# Side-chain edits in a nanobody against 2-C-methyl-D-erythritol 2,4-cyclodiphosphate synthase

Target, bacterial 2-C-methyl-D-erythritol 2,4-cyclodiphosphate synthase: MGNSTRIGQGIDVHPLVEGRPLIVGGVGIPYDRGLEGDTDGDVLTHALMDAILGALALGDLGTYFKSDDPRVQGASSLTLLQQVVVMMKHHGYQLVSADMTIVAQKPKMAPYILAMRENLSRVCECDLDRMSVKATTTDHLGALGREEGIMALCVVLLGI

Starting nanobody, numbered sequentially along the chain: QVKLEESGGGLVQAGGSLRLSCAASGRTSSIYYTGWFRQTPGKERELVAAIIFINGDTHYADSVKGRFTISRDNAKSTVYLQMNSLKPEDTAVYYCAAVKDGDPYYYWGPGTQVTVSS

Folding the sequences together gives this model.
């Protein structure tokens, strides 16, 4: 019983581009750029999905959600997360805790963090206080500091 | 589907005012926020103002703060941009854009020209 827990991590990075809405954690954030991707580009939700898959030793998003699949193109990342949650439950696990970090120079994420946690905890079927989201910059260093993209990191603990 | 239509553009003298309207039709209940963008020839499109539907929070570009006000008619699916103290630099095509929950694309209106003469 005490050895039934699993840890997983996910890291995802997407470029910032013109002409797309910025979606992070299922939240639309007013900004003049958004994240590129085959889906809605939701880097935070993708990192969570990869963390869950990693905890189950099931590989990564690319194994299950191919970029050339019409069902993936333009899809909401929260809908894909729901599918990963079904996989997790099929393996007998539930999400115990997630700790996530958004790395972005701009825009400021703080006003949107509660809504991100609400979206992700609802889809993962866990209490809000089990879904932690934080944000930081790179203090203008590197590609993220030059606002070329946004990165997200996630660590999860799964249990039975 | 969401369809957007702008109105209220035109020619105005510097220092004047215009009010733009963005009327939404179709399946508007899933709209997350509506924003106004502007574009001048040869330049990138700029987000000017946005209003988040769930809580009414607003966002403005620094270049328009204190002069432009975005608002929403709760009874109608219409978003307004009140533009005061207009400057020649505000001359652009103005587009309204909506984001629906979970959709990776903007729904754009066709745009309306605003021209501010000096």

All structures here are computed, and every binding outcome is a prediction drawn from them rather than a measurement.

## Round 1: Y32R/D103T

Y32R/D103T can be called a winner for predicted binding, and it becomes the working design. In CDR1, Tyr32 lies against target Val27 and Gly28 and hydrogen-bonds to the backbone of Gly26 and Gly28, whereas arginine only grazes Val27. In CDR3, replacing Asp103 with threonine removes a charge and adds a faint touch on target Pro21 to that on Ile23. These contacts do not explain the gain.

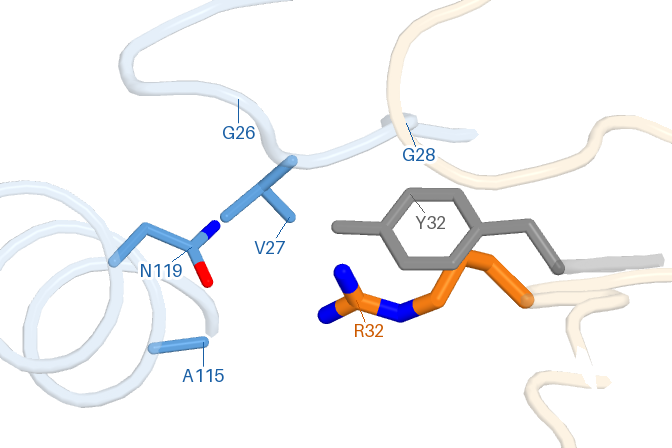
Y32R near target Gly26, Val27 and Gly28, with the old side chain gray, the new one orange and target residues blue. Here and below, any dashes link polar atoms that lie close in one sampled model; a bond that most other predictions lack is treated as absent in the text.

## Round 2: I52F/D101W/Y105M/Y106F

Predicted affinity after I52F/D101W/Y105M/Y106F is sharply reduced, and no reliable binding geometry emerges. In the working design, Ile52 of CDR2 rests on target Pro30 and Tyr112, and Tyr106 of CDR3 on Arg20 and Pro21. The binder's Asp101 and Tyr105 are peripheral. Added bulk or the loss of the Tyr106 hydroxyl could be responsible, but the edits cannot be separated.

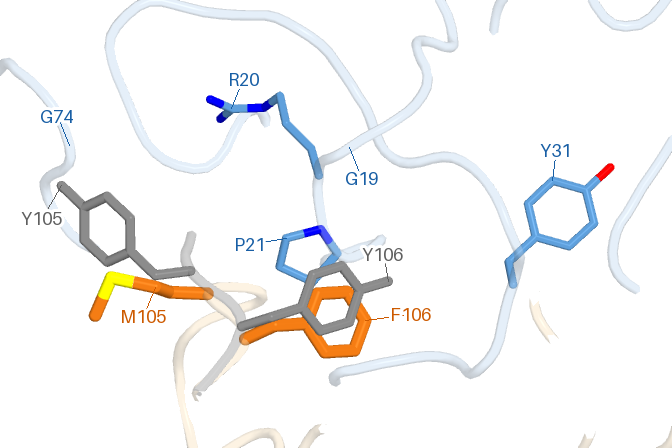
Y106F and Y105M laid onto the earlier design's pose, near target Arg20, Pro21 and Gly74.

## Round 3: Y33F/I52L/V99D/G102L

Introduced into the binder, Y33F/I52L/V99D/G102L severely compromises expected affinity and leaves the complex uncertain. Tyr33 of CDR1 normally covers target Gly28, Ile29 and Pro30, with a hydrogen bond to the Ile29 backbone, while Val99 of CDR3 meets Pro21. Aspartate plausibly suits that nonpolar ring poorly. Reshaping the binder's Ile52 or restricting its flexible Gly102 may also contribute.

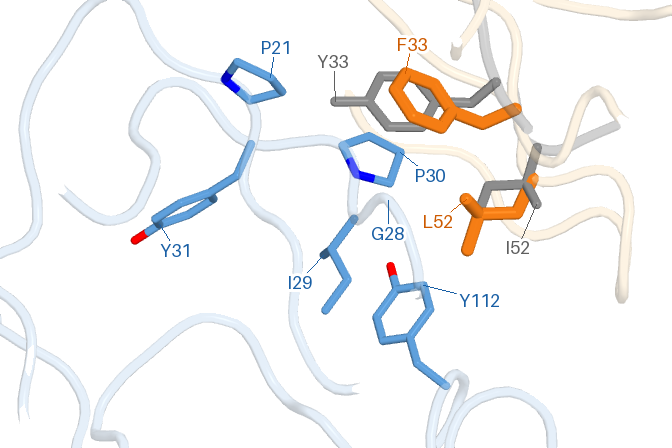
Y33F and I52L beside target Gly28, Ile29, Pro30 and Tyr112.

## Round 4: R32H/P104T

Following R32H/P104T, the complex shows impaired predicted binding. His32 settles against target Gly28, and Thr104 in CDR3 keeps the proline's contacts with target Asp40 and Gly74 while adding Thr39. The loss despite broader contact suggests that proline's backbone rigidity may matter, although neither edit is tested alone.

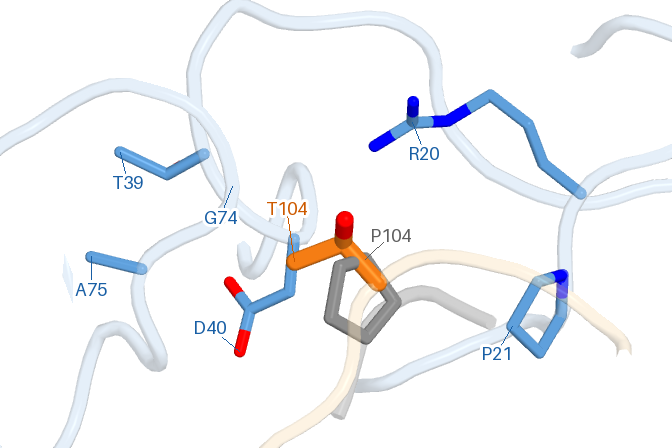
P104T beside target Thr39, Asp40 and Gly74.

## Round 5: Y105D

Swapped into the working design, Y105D impairs modelled binding. Tyr105 brushes target Pro21 and Gly74, and aspartate retains only the touch on Pro21. So small a change in contact hardly accounts for the result. The ring may support CDR3, or a negative charge may be unwelcome in a loop that approaches target Asp40.

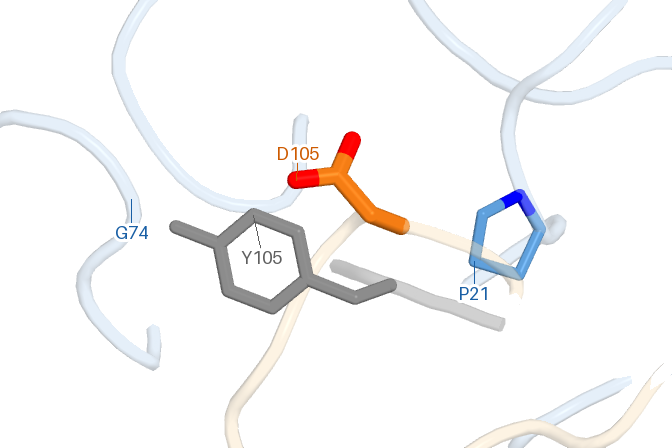
Y105D near target Pro21 and Gly74.

## Round 6: Y33K/Y106H

The predicted outcome of Y33K/Y106H for engagement of the target is a large loss, with no dependable placement of the binder. Both edits remove a tyrosine from a target proline, Tyr33 from Pro30 and Tyr106 from Pro21. Aromatic faces pack well against proline rings, and flexible lysine and the smaller, more polar histidine are probably poor substitutes.

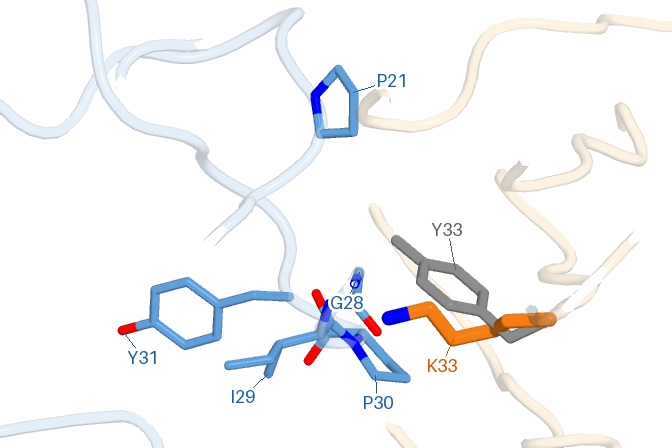
Y33K laid onto the earlier design's pose, beside target Gly28, Ile29 and Pro30.

## Round 7: I52W/V99I/P104R/Y106W

I52W/V99I/P104R/Y106W counts as a heavy loser for predicted binding, and the model settles on no convincing complex. Every edit enlarges a side chain already in contact with the target, at Pro30, Pro21 or Asp40. Crowding is a reasonable inference, and any attraction between the binder's new Arg104 and target Asp40 fails to rescue the combination.

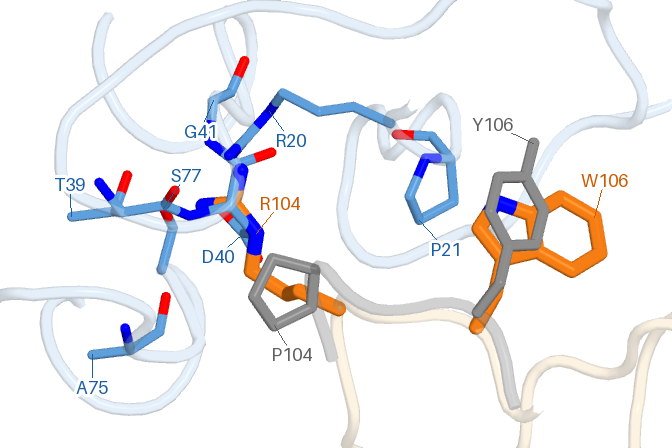
P104R and Y106W laid onto the earlier design's pose, near target Arg20, Pro21 and Asp40.

## Round 8: Y33F/P104S

Expected affinity after Y33F/P104S is greatly reduced, again without a trustworthy structure. Phenylalanine lacks the Tyr33 hydroxyl, while serine removes the ring that meets target Asp40 and Gly74. Either could matter, but every replacement of the binder's Pro104 so far has accompanied a loss.

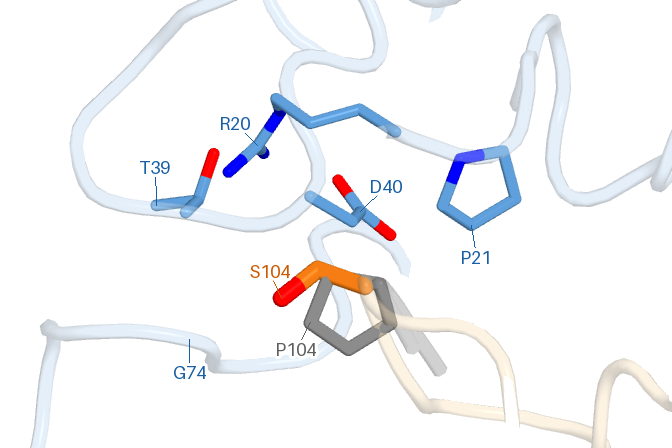
P104S near target Thr39, Asp40 and Gly74.

## Round 9: D101L/T103F

Once introduced, D101L/T103F badly compromises predicted affinity and leaves the binder's position unresolved. In CDR3, Asp101 only skims target Gly26, and Thr103 skims Pro21 and Ile23. Such light contacts do not explain the loss, though two bulky hydrophobic residues might alter the loop's conformation.

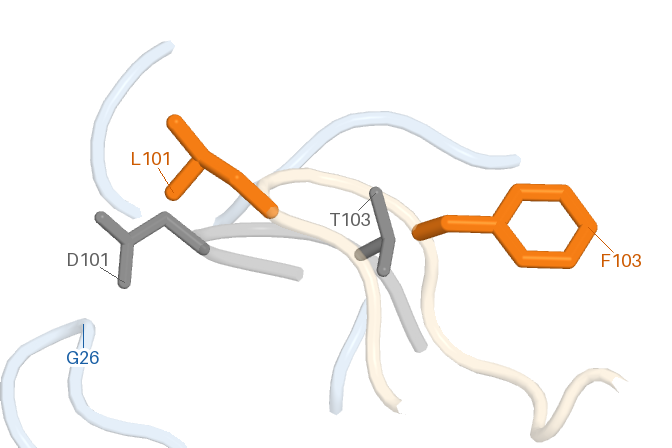
T103F and D101L near target Gly26.

## Round 10: V99L

Following V99L, the complex shows improved predicted binding, and the edit joins the working design. Leucine rests on target Pro21 as valine does, and framework Phe37 gains contact with target Asp32. The longer nonpolar side chain probably fills the space beside the proline better and may subtly reseat the binder.

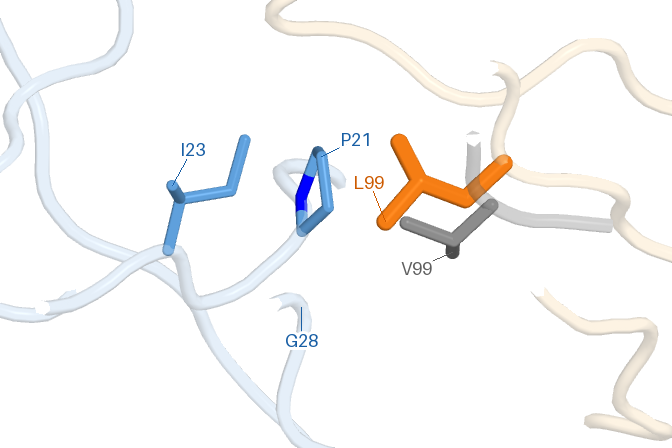
V99L beside target Pro21, Ile23 and Gly28.

## Round 11: R32H/G56D

Swapped into the working design, R32H/G56D boosts modelled binding, and both edits are kept. Arg32 by now has no stable contact, whereas histidine lies against target Gly28 and hydrogen-bonds to its backbone, which the absence of a side chain leaves accessible. Position 56 in CDR2 makes no lasting contact as either residue. Histidine offers the more visible explanation, and casts further suspicion on P104T in round 4, but its effect is not isolated.

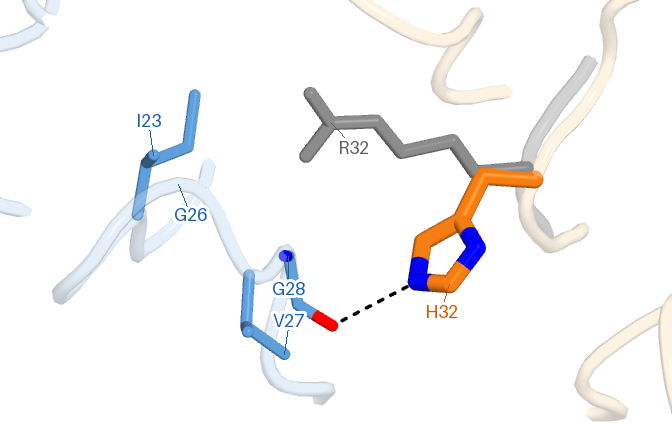
R32H beside target Gly26, Val27 and Gly28.

## Round 12: Y33F

The computed outcome of Y33F for target engagement is essentially no change, and the edit is not kept. Phenylalanine covers target Gly28, Ile29 and Pro30 just as tyrosine does. The hydroxyl thus appears dispensable here, which points toward the other edits in rounds 3 and 8, although those start from an earlier design.

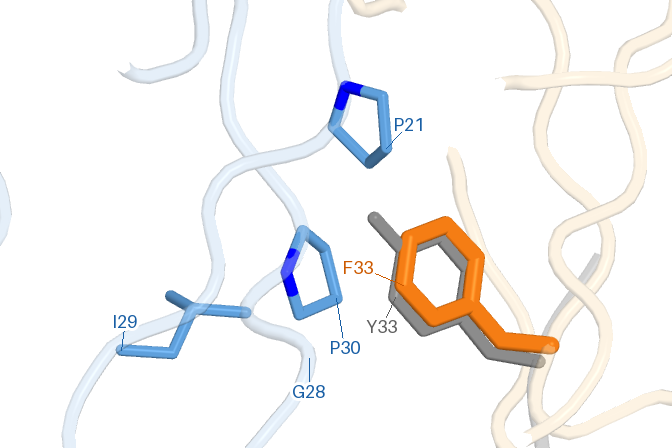
Y33F against target Gly28, Ile29 and Pro30.

## Round 13: Y33F/I54E

Y33F/I54E can be called neutral for predicted binding, so the working design stands. Phe33 again preserves the ring contacts, and position 54 in CDR2 has no persistent contact as isoleucine or glutamate. Framework Leu47 stops packing against target Asp32, at no evident cost.

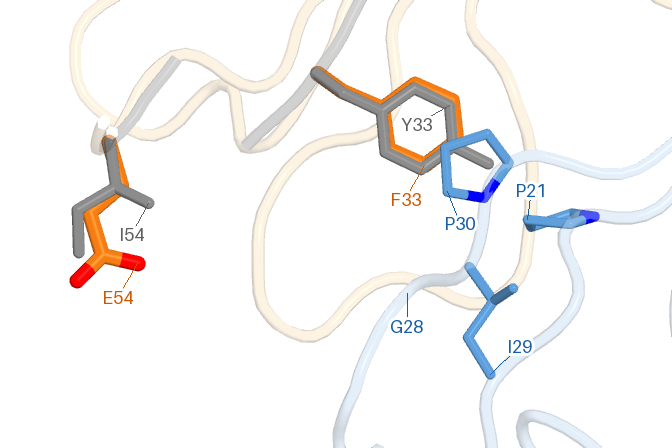
Y33F, from the Y33F/I54E variant, beside target Gly28, Ile29 and Pro30.

## Round 14: Y33F/I54E/D101N/T103E

Predicted affinity after Y33F/I54E/D101N/T103E is improved, and all four edits are carried forward. Phe33 holds target Ile29 and Pro30 but leaves Gly28, and the binder's Leu47 again loses its packing on target Asp32. Glu54 and Asn101 make no stable contact, while Glu103, like threonine, just reaches target Ile23.

Since Y33F/I54E alone is neutral, the gain appears to require one or both CDR3 edits. Together they move a negative charge along the loop, perhaps favoring its bound shape, but the contacts offer no explanation.

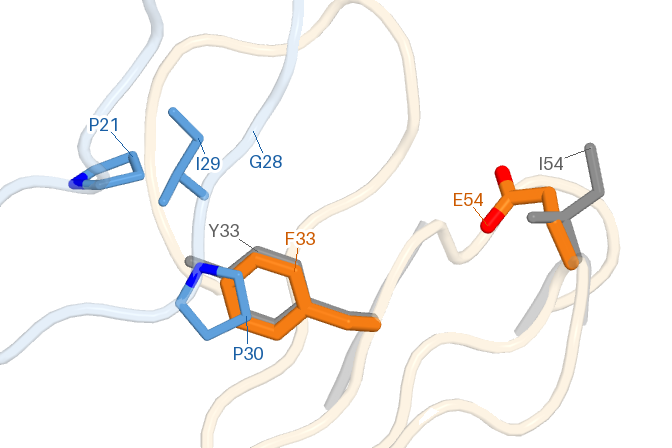
Y33F and I54E, with target Pro21, Gly28, Ile29 and Pro30.

## Round 15: P104H/Y106I

Introduced into the binder, P104H/Y106I strongly compromises expected affinity. His104 keeps target Asp40 and Gly74 and adds a hydrogen bond to the Gly74 backbone. Ile106 keeps target Pro21 but loses Arg20, and His59 of CDR2 comes away from target Pro30. The new bond apparently cannot offset the reduced packing, the loss of proline's rigidity, or both.

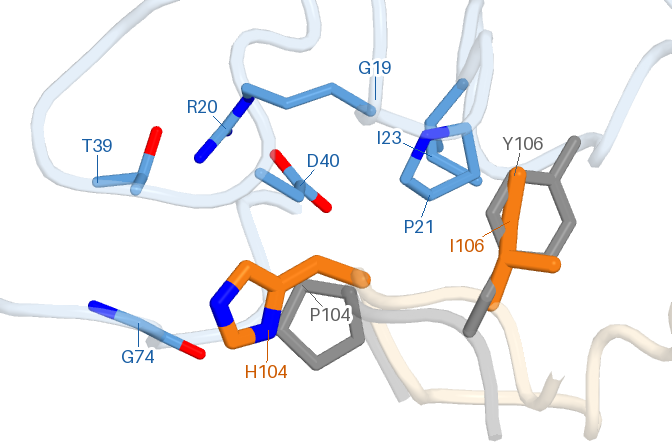
P104H and Y106I near target Arg20, Pro21, Asp40 and Gly74.

## Round 16: F33Y

Following F33Y, the complex shows practically unchanged predicted binding, and Phe33 stays. Tyrosine regains target Gly28 alongside Ile29 and Pro30. As in round 12, the shared aromatic ring seems to do the work.

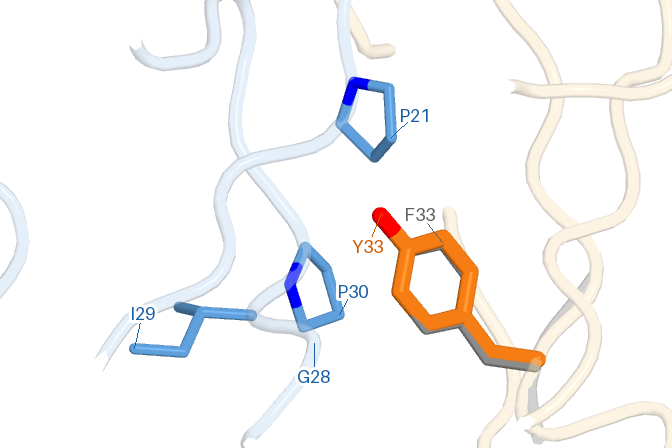
F33Y beside target Gly28, Ile29 and Pro30.

## Round 17: I52Q/H59S/Y105F/Y106R

Swapped into the working design, I52Q/H59S/Y105F/Y106R greatly impairs modelled binding, and the binder adopts a different pose. Gln52 and Ser59 remain on target Pro30 and hydrogen-bond to the backbone of Gly28 and Tyr31, respectively. Arg106, however, abandons target Arg20 and Pro21 and merely brushes Gly74, while Phe105 drifts from Pro21 toward Ser76. Repulsion from target Arg20 may contribute, and the new polar contacts apparently do not compensate.

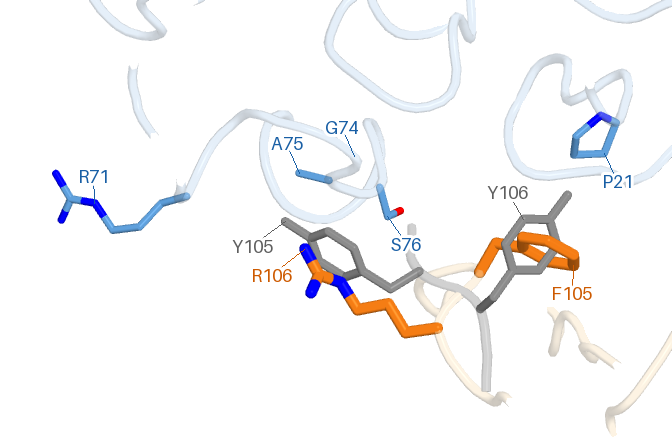
Y106R and Y105F near target Pro21, Gly74 and Ser76, with the old binder laid onto the new pose.

## Round 18: I52V/Y106L

The predicted outcome of I52V/Y106L for engagement is a severe loss, with no credible bound arrangement. Valine shortens the side chain on target Pro30, and leucine removes the aromatic face from target Arg20 and Pro21. Hydrophobicity alone seems insufficient at one or both positions.

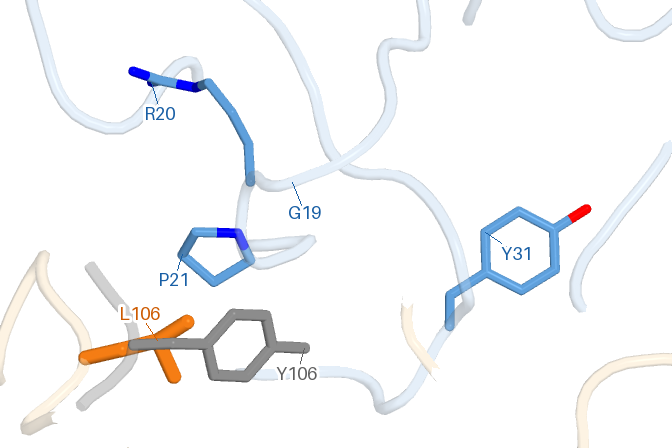
Y106L near target Gly19, Arg20 and Pro21.

## The final design and what the target favors

The best design is that of round 14: QVKLEESGGGLVQAGGSLRLSCAASGRTSSIHFTGWFRQTPGKERELVAAIIFENDDTHYADSVKGRFTISRDNAKSTVYLQMNSLKPEDTAVYYCAALKNGEPYYYWGPGTQVTVSS

It differs from the start by Y32H/Y33F/I54E/G56D/V99L/D101N/D103E, has a confidently modelled interface and is predicted to bind far better.

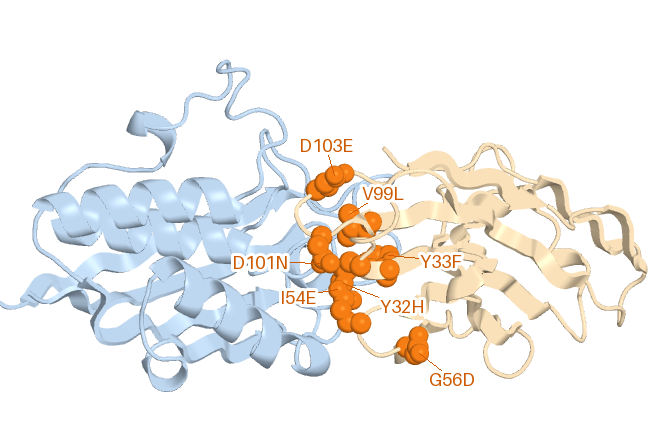
The final complex, with the target pale blue, the binder pale orange and side chains that differ from the start as orange spheres.

The predictions favor close packing around two prolines in the target's loops. Target Pro30 is surrounded by the binder's Phe33, Leu47, Ala50, Ile52 and His59, and position 33 accepts either phenylalanine or tyrosine. Target Pro21 is met by Tyr106, which also covers Arg20, and by position 99, where leucine outperforms valine. The binder's Pro104 rests on target Asp40 and Gly74, and His32 supplies a hydrogen bond to the Gly28 backbone. The framework also participates, with Phe37 and Leu47 at target Asp32, and Glu44 and Arg45 at target Glu18, despite the like charges of the two glutamates.

The predictions also favor leaving the binder's Ile52, Pro104 and Tyr106 alone, since every variant that replaces one fares worse, though always alongside other edits. Aspartate at 105 is disfavored, as are paired bulky hydrophobic residues at 101 and 103, where polar side chains are accommodated. Positions 54 and 56 tolerate acidic residues. Extra hydrogen bonds do not appear to repay the loss of packing around the target's prolines.